FtsQ is a bacterial cell division protein, and the target here was a sequence from its gammaproteobacterial form. The binding site combined one face of a helix, an exposed β-strand and the loops nearby.

Target sequence: MRDGGRLPLSQFVLQGDLEYVQSSDVQGALSRILPLGTFMTQDVDELQQAVESLPWVANASIRKQWPNTVKVFVVEHHPMAVWNGNALLDDNAVVFQADVGGLHQQDQDIVRLYGPENSSQKVLDTWHKITPKIQALGLEITSVVLNDRQAWQLILDNGIR

Starting minibinder, 93 residues: EEEEEEEELDEIFDEFIEIFEDMFGVKFNEKDLEEYRRFFKMAMKKGGPLYLFIKLGENGESFADLFFFNENLSEEEKEKFYKLFEKLFEEED

The two are predicted to dock like this:
């Protein structure tokens, strides 16, 4: 059967080990660029950039599968810390603007890190270096703050004892 | 008993000093260490979150300042902390 007037409706397949990104999020992002059903005519790089604009997406890969399917592979940010109260930090010190209040239960007890703009790597590195040593003393770091004057603040939970 | 708790806290304090001197490449002023130790022990005994403040010296060498704070300290103990904190952290406007 020949479709002479319109391209076949496109569909997509969302793939990845995903905890936060949903198919509706991806469809919304792609639909901002294209009318629904025309994904196969769009440049792959533009589709990738649209998906990567989603807060939880660290990387996306787009492959077109003829005749009408777009495969979307997504790698999520893994939240390592709350950054400056209202953002999140992944394991590469990348700040991403996802809803802190929407964290799933397994992610609700992550450390709180604070610092000036562009200091996320320094603060994350410091926390990584000191945490095993502090834990060996029976304590847990719940917050690390770097301020503009090269001063550090830590909040420790002394827990038991 | 109480002496065992004091020895444990002294050991933990000594390890804190070593950790932070190694990590920041600094040396805490030995004249001040006894005062830092006293504040540390007071704060640890109160329970609840322990706040630790470290200010690195300018010019890259020598001294860093270290303070311990706990919200459950008495008002008299808090006043001592605020005087030291103001001297070392808030003198620069």
């Amino acid at each position: 059967m020949r479709d002479g007037g319109r391209l076949p409706l496109s569909q997509f397949v969302l793939q990845g080990d995903l905890e936060y990104v949903q198919s509706s999020d991806v469809q919304g992002a792609l639909s901002r660029i294209l009318p629904l059903g025309t994904f196969m005519t769009q440049d792959v790089d533009e589709l990738q950039q649209a998906v990567e604009s989603l807060p939880w997406v660290a990387n996306a890969s787009i492959r077109k599968q003829w005749p009408n399917t777009v495969k979307v592979f997504v790698v999520e940010h893994h939240p390592m810390a709350v950054w400056n109260g209202n953002a999140l930090l992944d394991d590469n010190a990348v700040v991403f603007q996802a809803d802190v209040g929407g964290l799933h239960q397994q992610d609700q007890d992550i450390v709180r890190l604070y610092g000036p703009e562009n200091s996320s790597q320094k603060v994350l590195d410091t926390w990584h270096k000191i945490t095993p040593k502090i834990q060996a003393l029976g304590l847990e770091i719940t917050s690390v703050v770097l301020n503009d004057r090269q001063a550090w603040q830590l909040i420790l939970d002394n827990g038991i004892r | 008993e109480e002496e065992e708790e004091e020895e444990e806290l002294d050991e933990i304090f000594d390890e804190f000093i070593e950790i932070f001197e190694d990590m920041f490449g600094v040396k805490f002023n030995e004249k001040d260490l006894e005062e830092y130790r006293r504040f540390f022990k007071m704060a640890m005994k109160k329970g609840g979150p322990l706040y630790l403040f470290i200010k690195l010296g300018e010019n890259g060498e020598s001294f860093a300042d270290l303070f311990f704070f706990n919200e459950n300290l008495s008002e008299e103990e808090k006043e001592k902390f605020y005087k030291l904190f103001e001297k070392l952290f808030e003198e620069e406007d």

All structures and effects on binding described here came from computation and were not tested by experiment.

In the starting complex, the binder's first helix laid E15, F16, I19, F20, M23 and F24 against a largely hydrophobic target surface formed by I130, K133, I134, L137, L139, W152, L154 and L156. Alongside it, the binder extended the target's β-sheet, with L50, L52 and I54 making backbone hydrogen bonds to target L156, L154 and W152, respectively. Each candidate was built on the best design so far, called the parent, and compared with it.

Following I19L/M23I/P49E, predicted affinity for the target was maintained. Binder residue 19 kept its contact with target K133 and added I134, while residue 23 kept I130 and added K129. The new glutamate lay against target I155, which the proline had only grazed. These extra contacts brought no clear advantage, and the parent was kept.

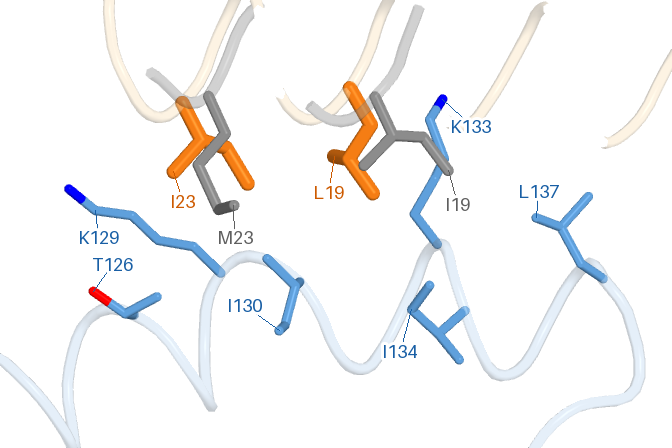
I19L and M23I near target I130, K133 and I134, with old side chains in gray, new ones in orange and target residues in blue. Only one of the repeated predictions is pictured each time, with dashes for its possible hydrogen bonds; the text goes by what most predictions agree on, which may be fewer bonds.

The next candidate carried I12Y/L50I, and its computed affinity was neither raised nor lowered. Binder Y12 remained at the fringe of target L137. I50 kept the backbone hydrogen bond to target L156, although its packing moved from L156 to N158. The parent was unchanged.

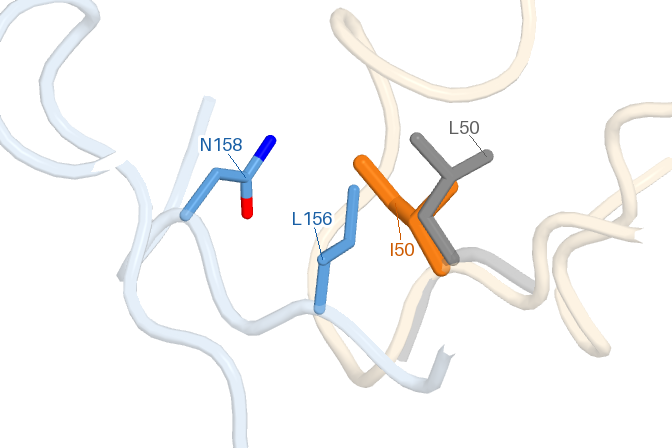
L50I with target L156 and N158.

When L50W/I54L was modeled, the stability of the complex was essentially unaffected. The larger binder W50 reached target L139 and hydrogen-bonded to N158, and L54 added packing against target W152. Both retained their backbone pairing. The contacts did not explain why these additions yielded no gain, and neither replacement was kept.

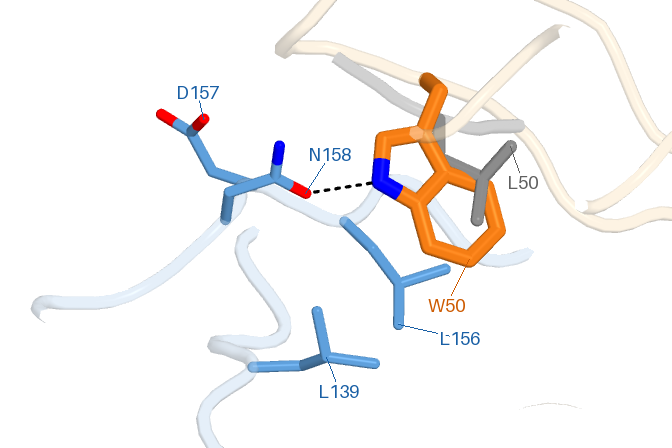
L50W among target L139, L156, D157 and N158.

Predicted affinity decreased following I19L/M23D. Binder D23 formed a salt bridge with target K133 but gave up the methionine's packing on I130, and binder F20 and F24 lost contact with target L154 and W152. Since I19L had been tolerated earlier, the aspartate was the likelier cause. An exposed salt bridge often fails to repay the loss of hydrophobic packing.

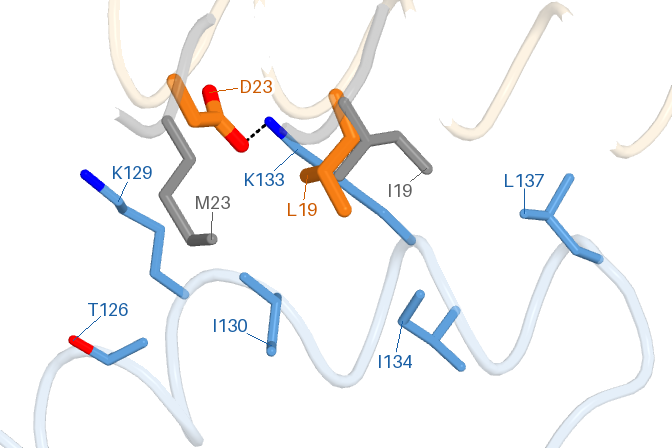
M23D and I19L near target K129, I130, K133 and I134.

With L50F/Y51E, the binder's expected affinity stayed level with the parent's. Binder F50 spanned target L139 and L156 with its backbone bond intact, whereas E51 largely lost the tyrosine's contact with target I155. Either both changes mattered little or they offset each other, and the parent stayed.

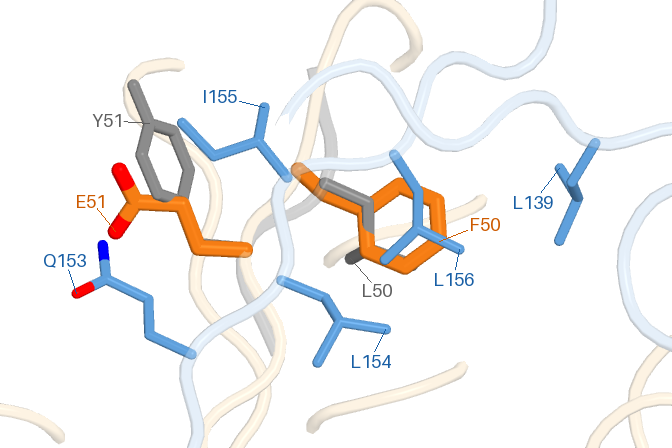
L50F and Y51E near target L139, I155 and L156.

Modeling I19V/Y51G destabilized the complex. The shorter binder V19 still met target K133, but G51 had no side chain to cover target I155. Losing that contact had been tolerated with glutamate, so glycine's flexibility, which is unfavorable in a β-strand, may have mattered more. A cost from the valine could not be excluded.

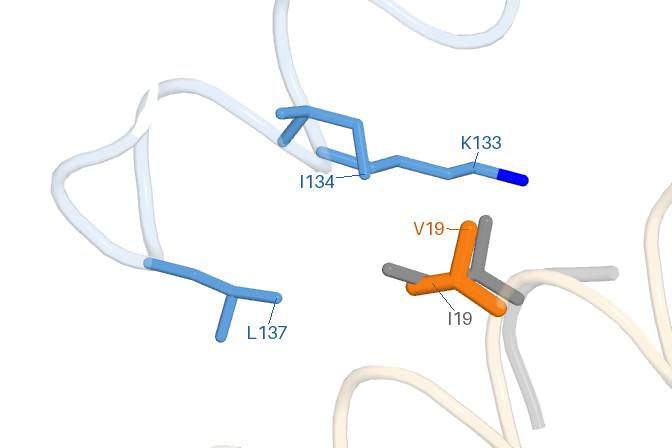
I19V near target K133, I134 and L137.

Following G48P/L50V/L52D, predicted affinity fell sharply, and the binder could not be placed on the target with any confidence. In the parent, binder L52 had both paired with and packed against target L154. Aspartate is a poor strand former and is costly to bury beside a leucine, making it a plausible culprit, although the loop replacements could have contributed.

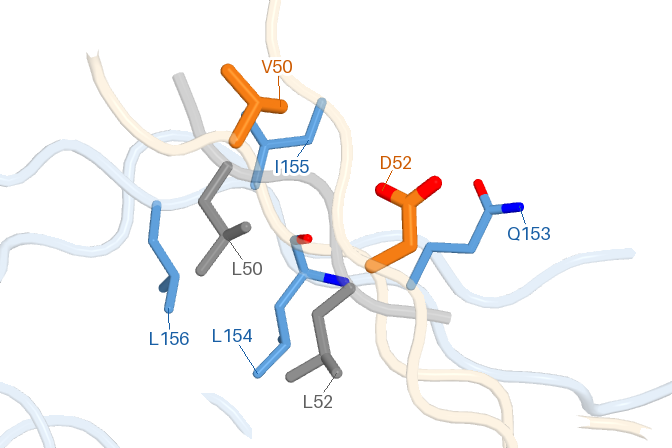
L52D and L50V with target Q153, L154, I155 and L156.

Next came L50V/F53S/L56P, which left computed affinity about where it was. Binder V50 kept its backbone bond to target L156 without the leucine's packing, S53 largely withdrew from target Q153, and P56 rested on target A151. The candidate was not adopted, but it suggested that valine at 50 had not by itself caused the preceding collapse.

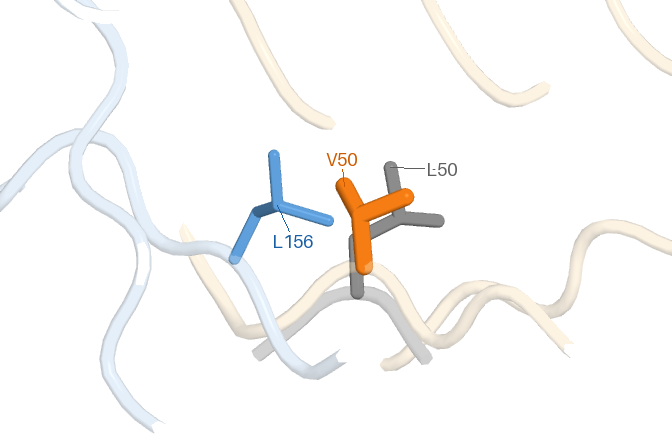
L50V beside target L156.

When L50P/Y51R/L52K was modeled, the complex was destabilized. None of these binder residues held a lasting contact, and the binder shifted so that its F63 and D65 paired with target W152 in place of I54. Proline cannot donate a backbone hydrogen bond, and lysine put a charge where leucine had met target L154. Either could have disrupted the pairing.

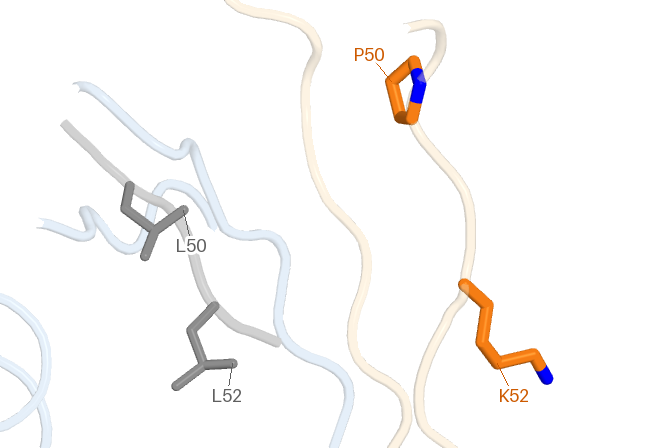
L50P and L52K, with the old binder laid onto the new pose and no target residue close enough to be drawn.

Predicted affinity dropped steeply following L52R/K55R. The binder adopted a different pose, in which R52 had no stable partner and R55 only brushed target Q153. Because K55R was a conservative change at a marginal contact, the charge at binder position 52 was the more likely cause.

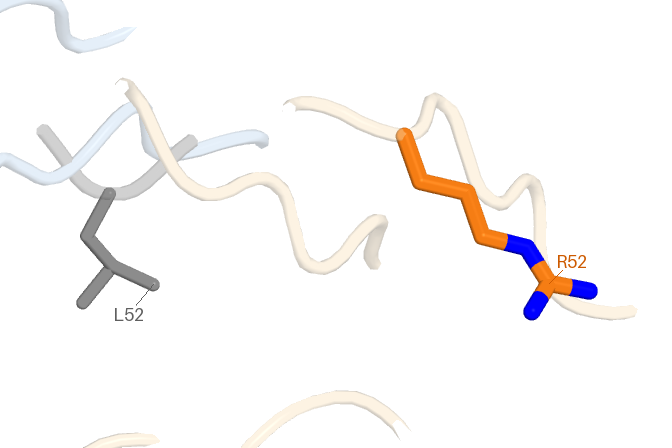
L52R, with the old binder laid onto the new pose and no target residue near enough to be shown.

For F24Q/L52K/E92P, expected affinity was greatly lowered relative to the parent. The binding pose again changed. Binder Q24 lay against target W152 and hydrogen-bonded to its backbone, but K52 lost the pairing with target L154, and P92 made no lasting contact. Every candidate with a charge at 52 had thus lost the original pose, though always with other replacements present.

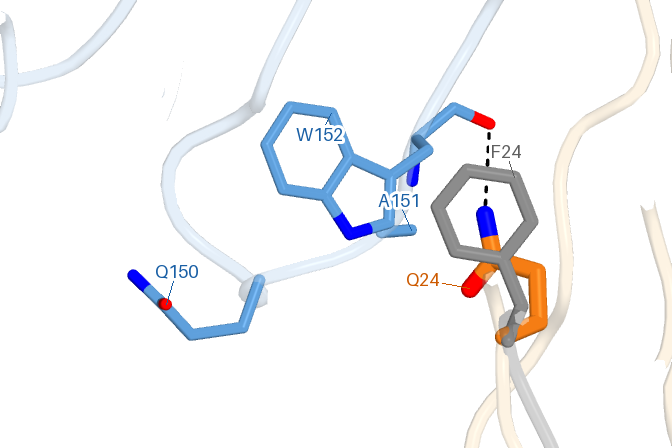
F24Q near target Q150, A151 and W152, with the old binder laid onto the new pose.

Introducing K55G/F89H left the modeled complex about as stable as before. Binder residue 55 hardly reached target A151 in either form, and H89 lost the phenylalanine's contact with that alanine. Both positions appeared peripheral in this pose, and the parent was retained.

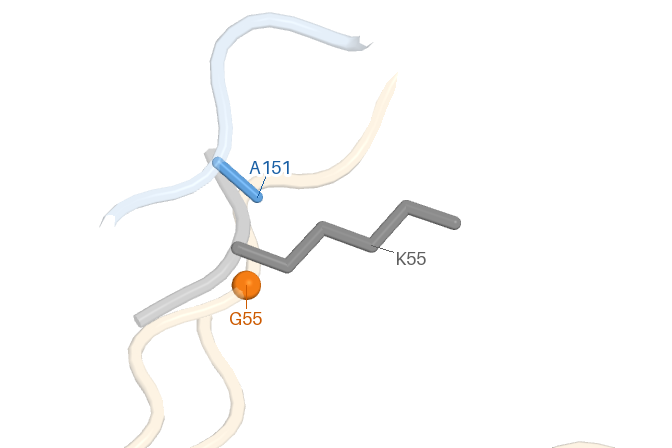
K55G beside target A151.

Following E15Y/F24M, predicted affinity was maintained. Binder Y15 lay against target L137, as the glutamate had. M24 lost the phenylalanine's contact with target W152, but binder M23 took it up, perhaps compensating. Neither replacement was carried forward.

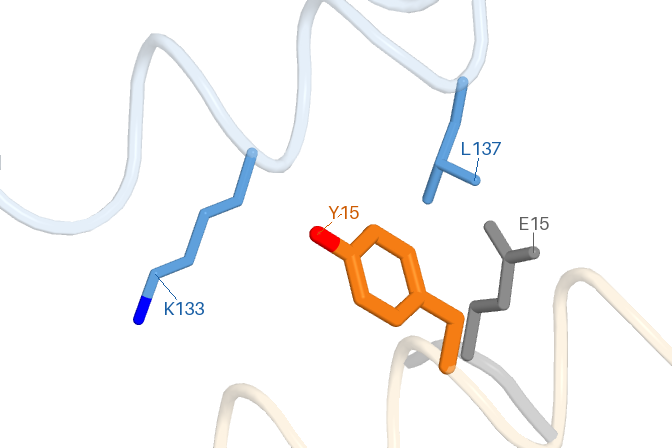
E15Y near target K133 and L137.

Another candidate carried G48V/I54L, and its computed affinity was raised. The binder strand slid along the target by two residues: L54 now paired with target L154 instead of W152, L52 with L156, L50 with N158 and L56 with W152. Binder V48 added a backbone hydrogen bond to target N158, and binder I19 and F20 gained packing on target I130.

A two-residue slide keeps each side chain on the same face of a sheet, so the longer pairing could form while leucines still faced the hydrophobic patch. This probably underlay the gain. I54L had not produced the slide alongside L50W, but G48V was never tried alone, so neither could take sole credit. This candidate became the parent.

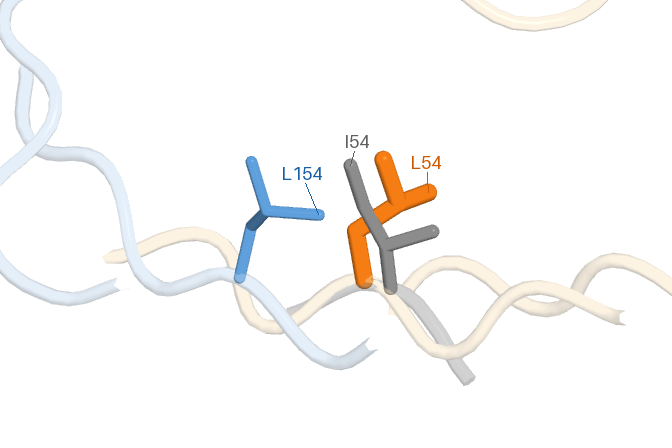
I54L beside target L154, with the old binder laid onto the new pose.

When M23V/L50V/F53S was modeled on this new parent, the complex was destabilized. Binder V50 slipped back to pair with target L156, and binder P49 lost target I160 and R161. S53 hydrogen-bonded to target Q153 but no longer covered I155, while V23 traded target T126 for K133. L50V and F53S had been tolerated in the original register, a reminder that tolerance can depend on the parent.

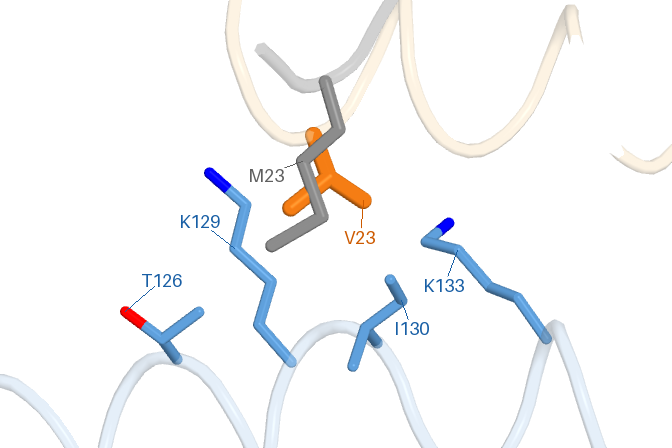
M23V near target T126, K129, I130 and K133.

Predicted affinity decreased markedly following L50Y/L56E, and the pose shifted. Binder Y50 lost the hydrogen bonds to target N158, while E56 lost both the pairing with target W152 and the packing on W152 and L154. Both ends of the paired strand had let go. Position 56, once marginal, now faced a hydrophobic surface that probably suited glutamate poorly, though the tyrosine may have shared the blame.

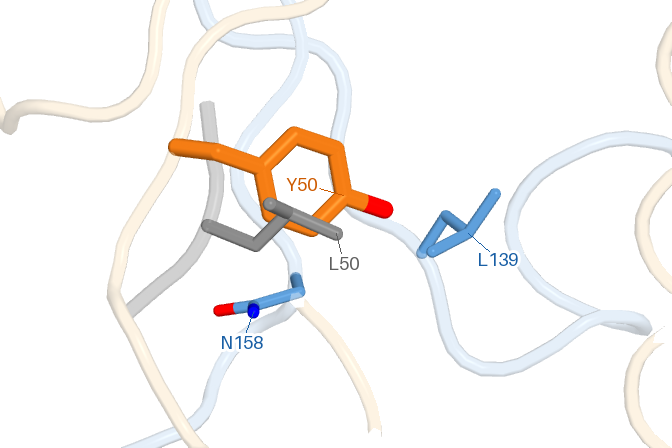
L50Y near target L139 and N158.

With I19M/L52A/D93L, expected affinity was lowered. Binder A52 preserved the backbone bond to target L156 but no longer packed against it, and M19 lost target I130. A new contact between binder L93 and target Y114 did not make up the difference. Thinner hydrophobic packing at the center of the interface was the likely cost.

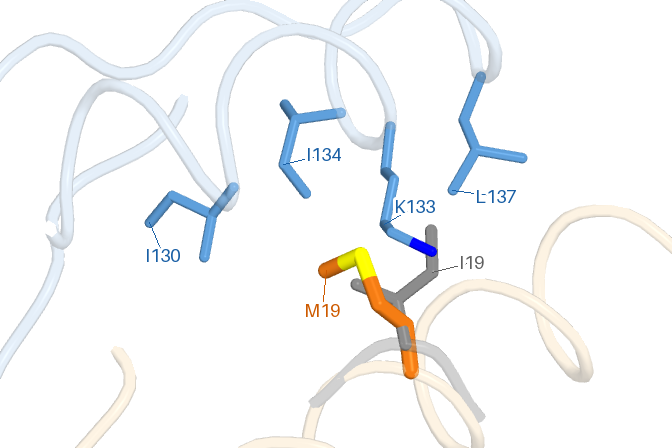
I19M near target I130, K133, I134 and L137.

When L50V/Y51T/G60P was modeled, the complex was stabilized. Binder V50 kept the leucine's hydrogen bonds and packing with target N158. T51 gave up the tyrosine's packing on target D157 and its hydrogen bond to R161, and P60 stayed away from the target. Elsewhere, binder F16 regained target L137, M44 met L139, and the backbone of A43 bonded to N158.

The replaced residues' own contacts did not explain the gain. Valine and threonine favor extended backbones and proline stiffens loops, so together they may have helped hold the binder in its bound shape. All three replacements were kept.

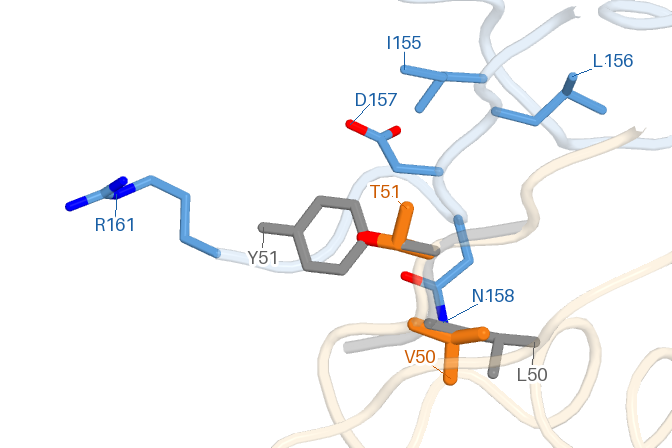
L50V and Y51T near target L156, D157, N158 and R161.

That candidate was the best overall. It carried G48V/L50V/Y51T/I54L/G60P, had a confidently modeled interface and was predicted to bind far better than the starting design.

Final sequence: EEEEEEEELDEIFDEFIEIFEDMFGVKFNEKDLEEYRRFFKMAMKKGVPVTLFLKLGENPESFADLFFFNENLSEEEKEKFYKLFEKLFEEED

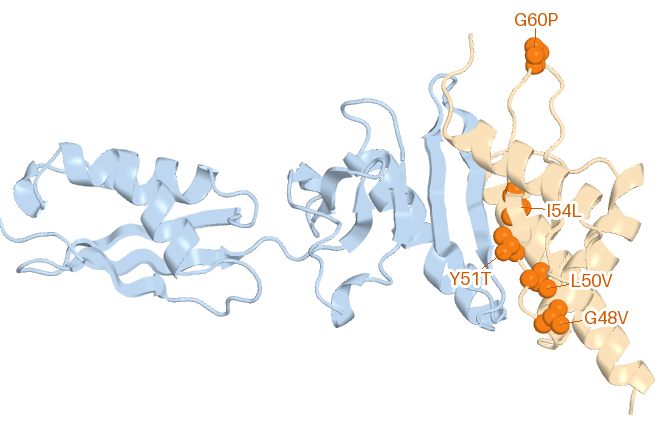
The final complex, with the target in pale blue, the binder in pale orange and side chains that differ from the start as orange spheres.

For this target, the predictions favored a binder that paired along the exposed strand from W152 to N158. In the best register, binder positions 56, 54, 52 and 50 bonded to the backbone of target W152, L154, L156 and N158, respectively. Leucine suited 52, 54 and 56, on the hydrophobic face, while the valines at 48 and 50 and threonine at 51 were favored only as parts of combinations. On the other face, binder F53, F85 and L88 covered target I155.

The predictions also favored a greasy helical face, with aromatic F16, F20 and F24 and aliphatic I19 and M23 on the binder covering the target patch around I130, I134, L137, W152 and L154. Simply adding bulk at 12, 15 or 50 brought no predicted gain. The changes to avoid, each seen only alongside others, were a charge or a much smaller side chain at 52, an acidic residue at 23 or at 56 once it was paired, and proline at 50 or glycine at 51, where the backbone had to follow the target's strand.